Researcher: An exposed β-strand offers backbone hydrogen bonds, but the side chains around it mix greasy and charged groups, and a partner has to accommodate both. How does a minibinder manage that on trimethylguanosine synthase?

The target sequence is: MATPEKKSIVIDAFAGAGGNAIAFAQSTKWKRVYAIEKDPAILECAKHNAKIYGVEDKITWFQGDCFDILKNQLKDLAPYSVIFASPPWGGPGYRSNSVFNLSNMEPYSIETLYSEFSAFTTDMALFLPRTSDLRQLAALAKNGSKVMVMHYCMDGASKALCAYYGDLKFE

The starting binder is: KILYYSLYEADKDDNEIRLIAKIAVDFDTGEVEVLDGNGNKEMAKKLTKAGKNILKTGMINFPLFFFFFF

Here is the predicted structure of the unmutated complex.
């Protein structure tokens, strides 16, 4: 993931068990990795996993709601930060081969996620269902802006989709 | 508003990723531009159609055999 020159901080808004935060910490690209998880038991698993991978000293953890953490504890870091989010997608509807309506994501619709995250920074990367409605992703972009979508495939099957906003680039 | 769509293939055995195709879809004009692909006339038609499908349906309709780019 390529970033604007001065952005060396990545914030993992839905850290879960730490997989993506650990990968960011193993990369030499990021000066700082911040990881947010609201469930204290899952957060403890994430800290343990980071210790196993030898990167516990490279990650700063927050327990809490990612929107509150961004608005309060991290607000002054916004000029130096990009947001990465792998949010929950809701029920099993996203697993069909038909287009998935991102407004139906639970607990947060794509509109809520974009609105809350873009108040902090427009430089965000969202990990989303492979069947995401790309029209919805394009519609979120600010006037005159673009969205970059990477669609990942393996063995002839669609596997993952990541949407990049702001000045973010994939490669 | 322009959506840049990039399709990558990963080899599960060596963790390498490779760009298969890149298109730009202009949601204001309805234009589709092929920016990268396997470079033949049939494939350019398929990529243009895929971009038009995004405008209509919201997703790339890549059937399983679309990977025959390889």
């Amino acid at each position: 993931m390529a970033t604007p020159e001065k952005k060396s901080i990545v914030i993992d808004a839905f850290a879960g068990a730490g997989g993506n935060a650990i990968a960011f910490a193993q990369s030499t690209k990021w000066k700082r990795v911040y990881a947010i998880e609201k469930d204290p038991a899952i957060l403890e698993c994430a800290k343990h996993n980071a210790k196993i991978y030898g990167v516990e000293d490279k990650i700063t953890w927050f327990q809490g709601d990612c929107f509150d953490i961004l608005k309060n504890q991290l607000k002054d870091l916004a000029p130096y930060s990009v947001i990465f989010a792998s949010p929950p997608w809701g029920g099993p509807g996203y697993r069909s081969n038909s287009v998935f309506n991102l407004s139906n994501m639970e607990p947060y619709s794509i509109e809520t996620l974009y609105s809350e995250f873009s108040a902090f920074t427009t430089d965000m990367a969202l990990f989303l269902p492979r069947t995401s409605d790309l029209r919805q992703l394009a519609a979120l972009a600010k006037n005159g802006s673009k969205v970059m979508v990477m669609h990942y495939c393996m063995d002839g099957a669609s596997k993952a989709l990541c949407a990049y906003y702001g000045d973010l680039k994939f490669e | 508003k322009i959506l840049y769509y990039s399709l990558y293939e990963a080899d599960k055995d060596d963790n390498e990723i490779r760009l298969i195709a890149k298109i730009a879809v202009d949601f204001d004009t309805g234009e589709v531009e092929v920016l990268d692909g396997n470079g033949n006339k049939e494939m350019a038609k398929k990529l243009t159609k895929a971009g038009k499908n995004i405008l209509k349906t919201g997703m790339i309709n890549f059937p399983l055999f679309f990977f025959f780019f390889f």

Modeller: The binder's first strand pairs with the target's, from Val147 to Cys153, while other residues meet the helix bearing Leu134 and Arg135 and the nearby loops. Every residue we mention up to position 70 is the binder's, and higher numbers are the target's. The structures and effects on binding are all computed, with no experimental test behind them.

Researcher: What happens with histidine in place of Tyr4, which lies against Lys146 and Met148 and pairs its backbone with Val147 and Val149?

Modeller: It is predicted to be tolerated, with no real gain, so the parent sequence stays. Histidine keeps those contacts, suggesting that a smaller ring serves here too.

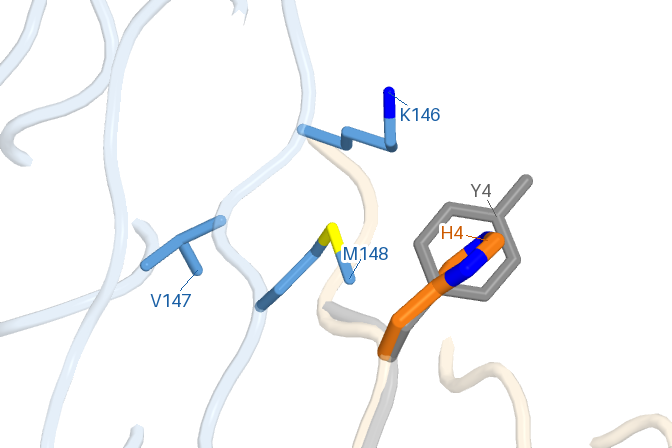
Histidine in place of Tyr4 beside Lys146, Val147 and Met148, with the old side chain gray, the new one orange and target residues blue. Throughout, dashed lines are the polar contacts of just the one model drawn; the text counts only contacts that most of the models share.

Researcher: And isoleucine in place of Phe67, in the second helix and without lasting target contact?

Modeller: The mutant ranks about level and is not kept. Isoleucine does not engage the target either.

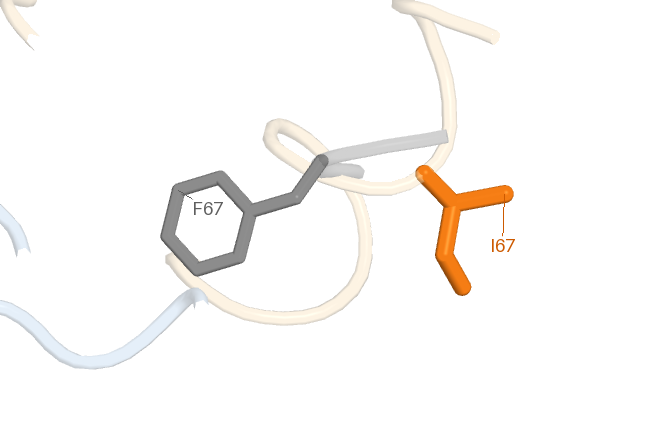
Isoleucine in place of Phe67, with the old binder overlaid on the new pose and no target residue near enough to show.

Researcher: Lys56, in the first helix, hydrogen-bonds through its backbone to Arg135. What about glutamate in its place?

Modeller: Predicted binding is essentially unchanged, and lysine stays. The backbone bond survives, and glutamate forms no salt bridge with the arginine.

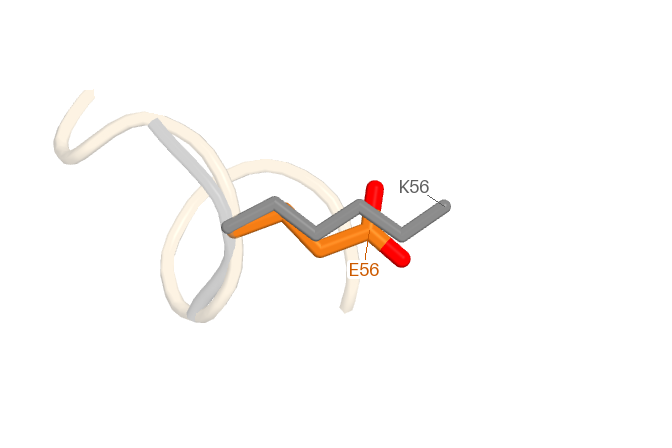
Glutamate in place of Lys56, with no target residue near enough to show.

Researcher: Leu3, on the pairing strand, nestles among Leu134, Ala138, Val147 and Val149. How does alanine in its place fare?

Modeller: The replacement is computed to be unfavorable and is dropped. The mutant's position on the target is too uncertain to read contacts from, but a methyl group probably leaves this hydrophobic hollow underfilled.

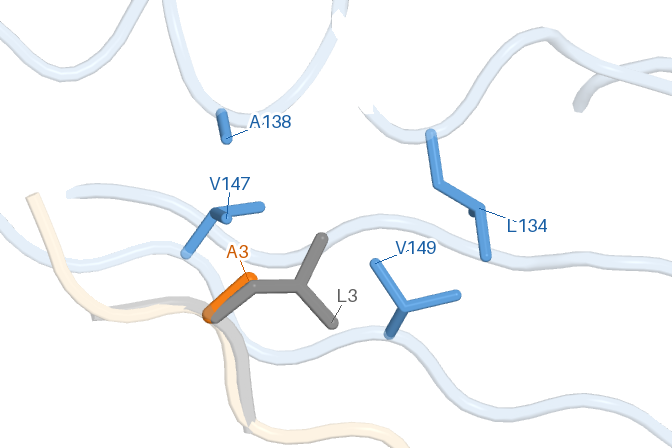
Alanine in place of Leu3, with Leu134, Ala138, Val147 and Val149.

Researcher: What about serine in place of Lys12, a loop residue that rests against Asp155 and forms a salt bridge with it?

Modeller: It is predicted to be neutral, leaving the parent sequence as it is. Serine gives up the bridge and touches Met154. The charge pair may be worth little, as is common near water.

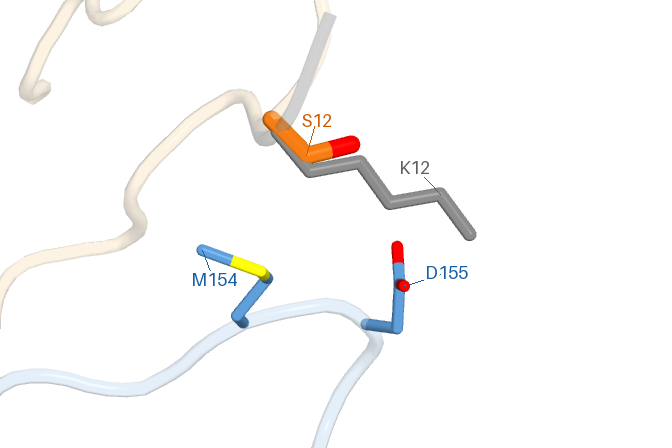
Serine in place of Lys12, near Met154 and Asp155.

Researcher: Back at Lys56 and its backbone bond to Arg135, what does arginine in its place do?

Modeller: The ranking hardly moves, and lysine again stays. The bond persists with either charge, so this contact seems indifferent to the side chain.

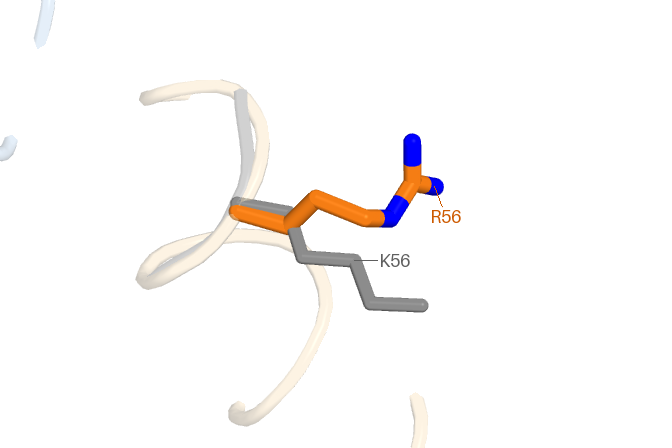
Arginine in place of Lys56, with no target residue within drawing range.

Researcher: Glu9, late in the pairing strand, hydrogen-bonds to the backbone of Asp155. What about asparagine in its place?

Modeller: The modelled interface improves, and this becomes the parent sequence. Asn9 lies against Cys153 and bonds to the backbone of Asp155 and Gly156, while the backbones of Ala10 and Lys12 gain bonds to Asp155. A short, neutral amide plausibly fits this acidic loop better than a carboxylate, although Asp11 now sits near the like charge of Asp155.

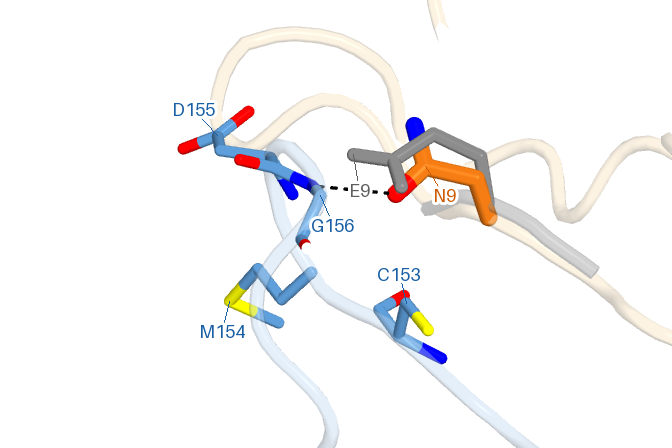
Asparagine in place of Glu9, with Cys153, Met154, Asp155 and Gly156.

Researcher: How about tyrosine in place of Leu3, in the hollow lined by Leu134, Ala138, Val147 and Val149?

Modeller: That is predicted to be severely damaging, so leucine stays. Tyrosine loses Ala138, the neighboring Ile2 no longer pairs with Val147, and Asn9 loses its contacts with Cys153 and Asp155. The ring probably disturbs the strand's seating. Together with alanine, it suggests a hollow sized for something like leucine.

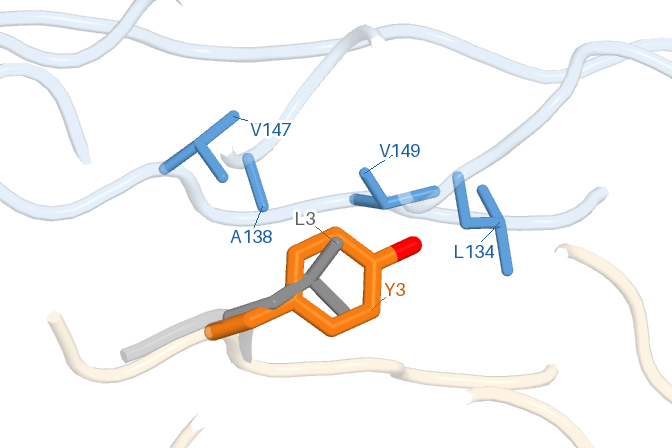
Tyrosine in place of Leu3, among Leu134, Ala138, Val147 and Val149.

Researcher: Consider leucine in place of Phe65, isoleucine in place of Phe69 and serine in place of Phe70, all at once. Of these residues near the C-terminus, only Phe69 keeps contact with the target, at Asp155.

Modeller: This mutant ranks better, and all three replacements carry forward. Leu65 meets His151, Ile69 meets Cys153 and Gly156, and Ser70 stays clear. Phe62 also reaches Asn97, though the Tyr5 contact with Val149 and the Lys12 side-chain contact with Asp155 lapse. Smaller side chains may let the second helix settle against the target, but no single replacement can take the credit.

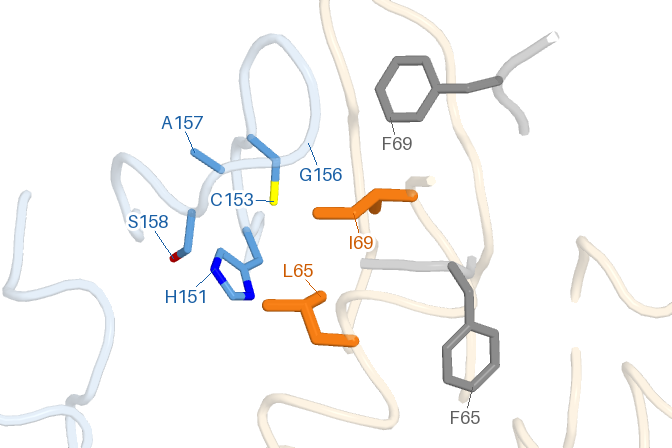
Leucine in place of Phe65 and isoleucine in place of Phe69 near His151, Cys153, Gly156 and Ala157, with the old binder overlaid on the new pose.

Researcher: At the other end, Lys1 leans on Ala139. What about asparagine in its place?

Modeller: It is predicted to be tolerated without benefit, and is not adopted. Asparagine bonds to the backbone of Ala138, apparently an even trade.

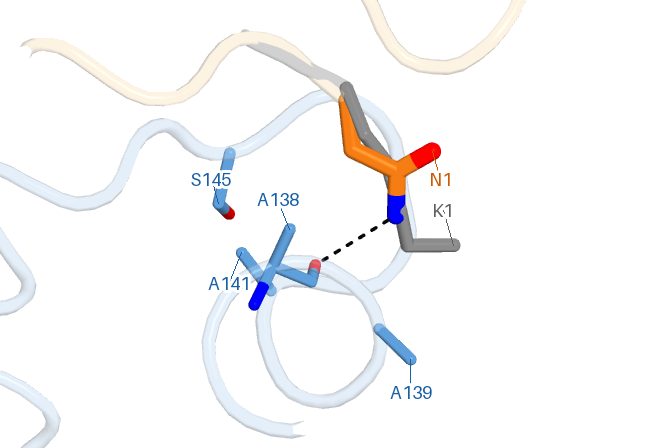
Asparagine in place of Lys1, near Ala138, Ala139 and Ala141.

Researcher: Take leucine in place of Lys1, glycine in place of Ser6 and glutamine in place of Phe27. Lys1 touches Ala139, Ser6 pairs with Val149 and His151, and Phe27, in a loop, covers Arg135 and Ala138.

Modeller: The modelled interface deteriorates sharply, and the set is discarded. Leu1 meets Ala138 and Ala141, Gly6 still pairs, and Gln27 retains only Ala138. Ile2 loses its bond to Val147, and Leu3 slips off Leu134. Glycine may loosen the strand, or the lost ring may expose the hydrophobic patch; this mutant cannot separate the causes.

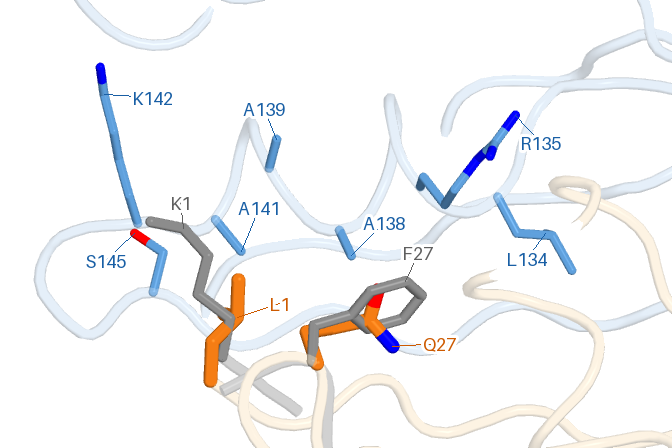
Leucine in place of Lys1 and glutamine in place of Phe27, near Leu134, Arg135, Ala138, Ala139 and Ala141.

Researcher: Ala10 closes the strand, pairing with Cys153 and Asp155 and touching Met154. What does lysine in its place do?

Modeller: It is computed to be favorable and joins the parent sequence. Lysine keeps the pairing but not the Met154 contact. Ile17 gains Tyr152 and Ile69 gains Ala157, while Asn9 loses its bond to Gly156. Positive charge might suit the surroundings of Asp155, but no salt bridge appears, and the contacts do not clearly explain the gain.

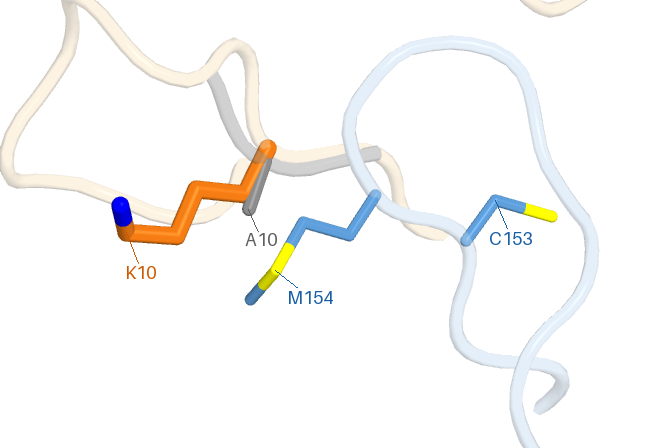
Lysine in place of Ala10, beside Cys153 and Met154.

Researcher: What about serine in place of Asp11, lysine in place of Met59 and leucine in place of Phe68? Asp11 grazes Asp155, Met59 lies in a loop against Val99 and Thr131, and Phe68 has no persistent target contact.

Modeller: Together they are predicted to impair binding greatly, and none is kept. Ser11 and Leu68 engage the target no more than their predecessors. Lys59 keeps Val99, loses Thr131 and bonds to the backbone of Asn97, while Ile17, Phe62 and Leu65 lose their contacts. Position 59 changes its contacts most, but this mutant alone cannot assign blame.

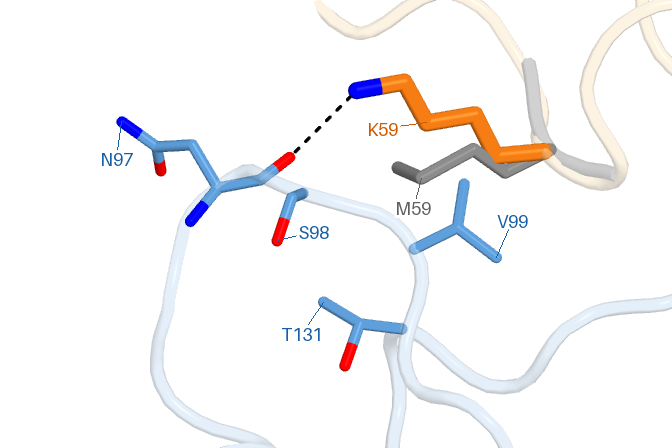
Lysine in place of Met59 within the triple mutant, with Asn97, Ser98, Val99 and Thr131.

Researcher: And lysine in place of Met59 alone, starting from the same contacts with Val99 and Thr131?

Modeller: It ranks far worse, so this replacement suffices for a large loss, and methionine stays. Lysine again trades Thr131 for a bond to Asn97. Phe62 leaves Asn97, Leu65 leaves His151 and Ile69 leaves Ala157. Likely a charged tip suits this spot poorly and shifts the following helix, which the new hydrogen bond cannot offset.

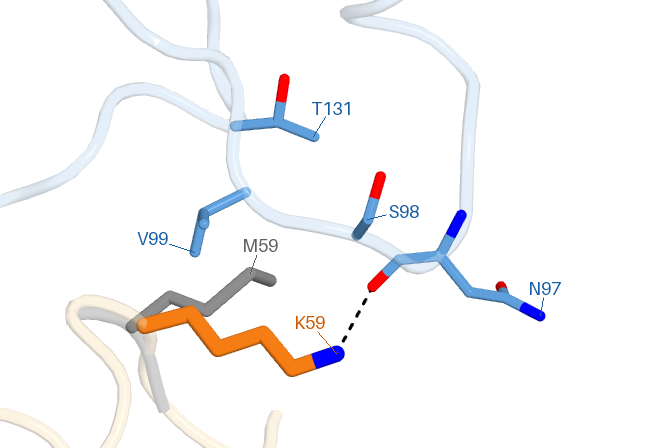
Lysine in place of Met59 alone, with Asn97, Ser98, Val99 and Thr131.

Researcher: Leu7, mid-strand, rests on His151. What about isoleucine in its place?

Modeller: The computed effect is negligible, and leucine remains. Isoleucine only brushes His151 and Cys153, and small gains and losses along the strand seem to cancel.

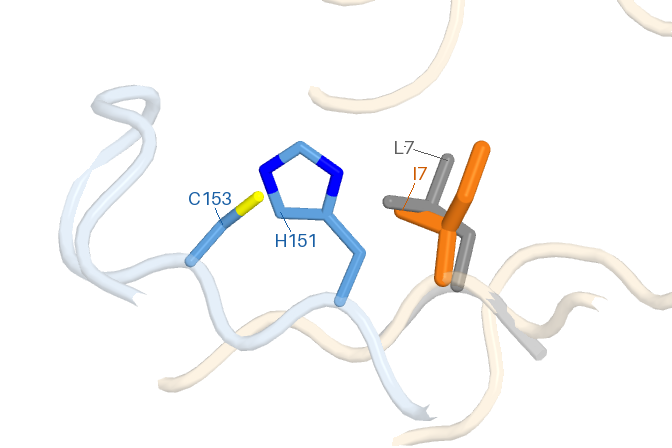
Isoleucine in place of Leu7, near His151 and Cys153.

Researcher: Suppose we put phenylalanine in place of both Tyr5 and Tyr8, and methionine in place of Leu55. Tyr5 touches Leu134 and His151 and hydrogen-bonds to the histidine. Tyr8 lies on Met150 and Tyr152 and pairs with His151 and Cys153. Leu55, in the first helix, skims Arg135.

Modeller: The combination is computed to be strongly unfavorable and is dropped. Phe5 keeps its packing and adds Val149, but lacks the hydroxyl for the His151 bond. Phe8 and Met55 reproduce the old contacts, while Phe62, Leu65 and Ile69 each lose a partner. The missing bond is a plausible cause, though nothing isolates it.

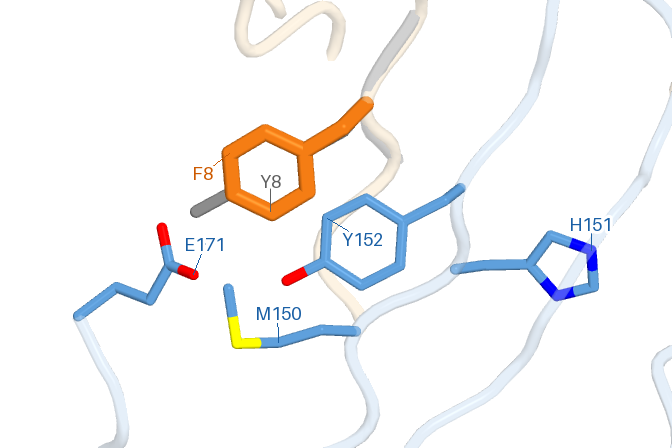
Phenylalanine in place of Tyr8 within the triple mutant, with Met150, His151, Tyr152 and Glu171.

Researcher: Phe62, in the second helix, sits against Asn97. How does glutamate in its place fare?

Modeller: It is predicted to be tolerated, with no advantage, so phenylalanine stays. Glutamate scarcely reaches Asn97, suggesting that this contact contributes little by itself.

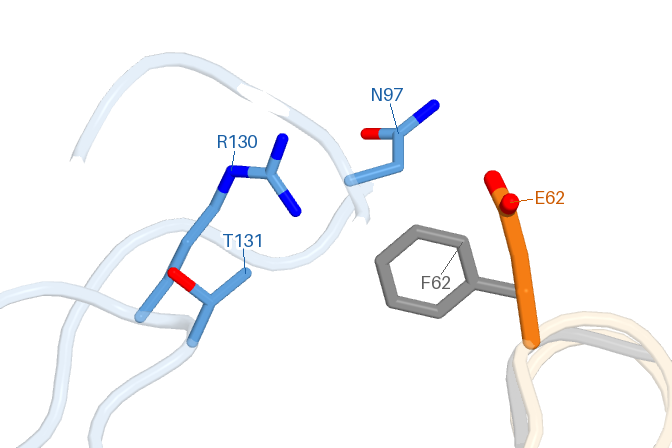
Glutamate in place of Phe62, near Asn97, Arg130 and Thr131.

Researcher: Which design comes out best overall?

Modeller: The one carrying Asn9, Lys10, Leu65, Ile69 and Ser70. It ranks far better than the starting binder, and its interface is predicted with confidence.

Its sequence is: KILYYSLYNKDKDDNEIRLIAKIAVDFDTGEVEVLDGNGNKEMAKKLTKAGKNILKTGMINFPLLFFFIS

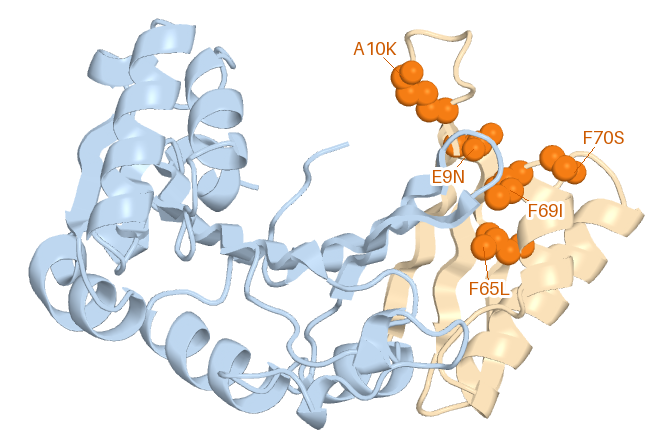
The final complex, with the target pale blue, the binder pale orange and the side chains that differ from the start as orange spheres.

Researcher: So what does this target want from a binder?

Modeller: The predictions favor a strand paired through binder positions 2, 4, 6, 8 and 10 with the target from Val147 to Asp155. They favor leucine at 3, where alanine and tyrosine both lose ground, and methionine over lysine at 59, against Val99 and Thr131. Near the Asp155 loop they prefer a neutral amide at 9 and lysine at 10. Aliphatic residues at 65 and 69 with serine at 70 are favored as a group.

On weaker evidence, from combined replacements, they favor keeping Tyr5 with its bond to His151, Ser6 in the strand and Phe27 over the target helix. Positions 1, 4, 7, 12, 56, 62 and 67 accept the single replacements tried. What they chiefly discourage is a much smaller or bulkier side chain at 3, and a positive charge at 59, even one that brings a new hydrogen bond.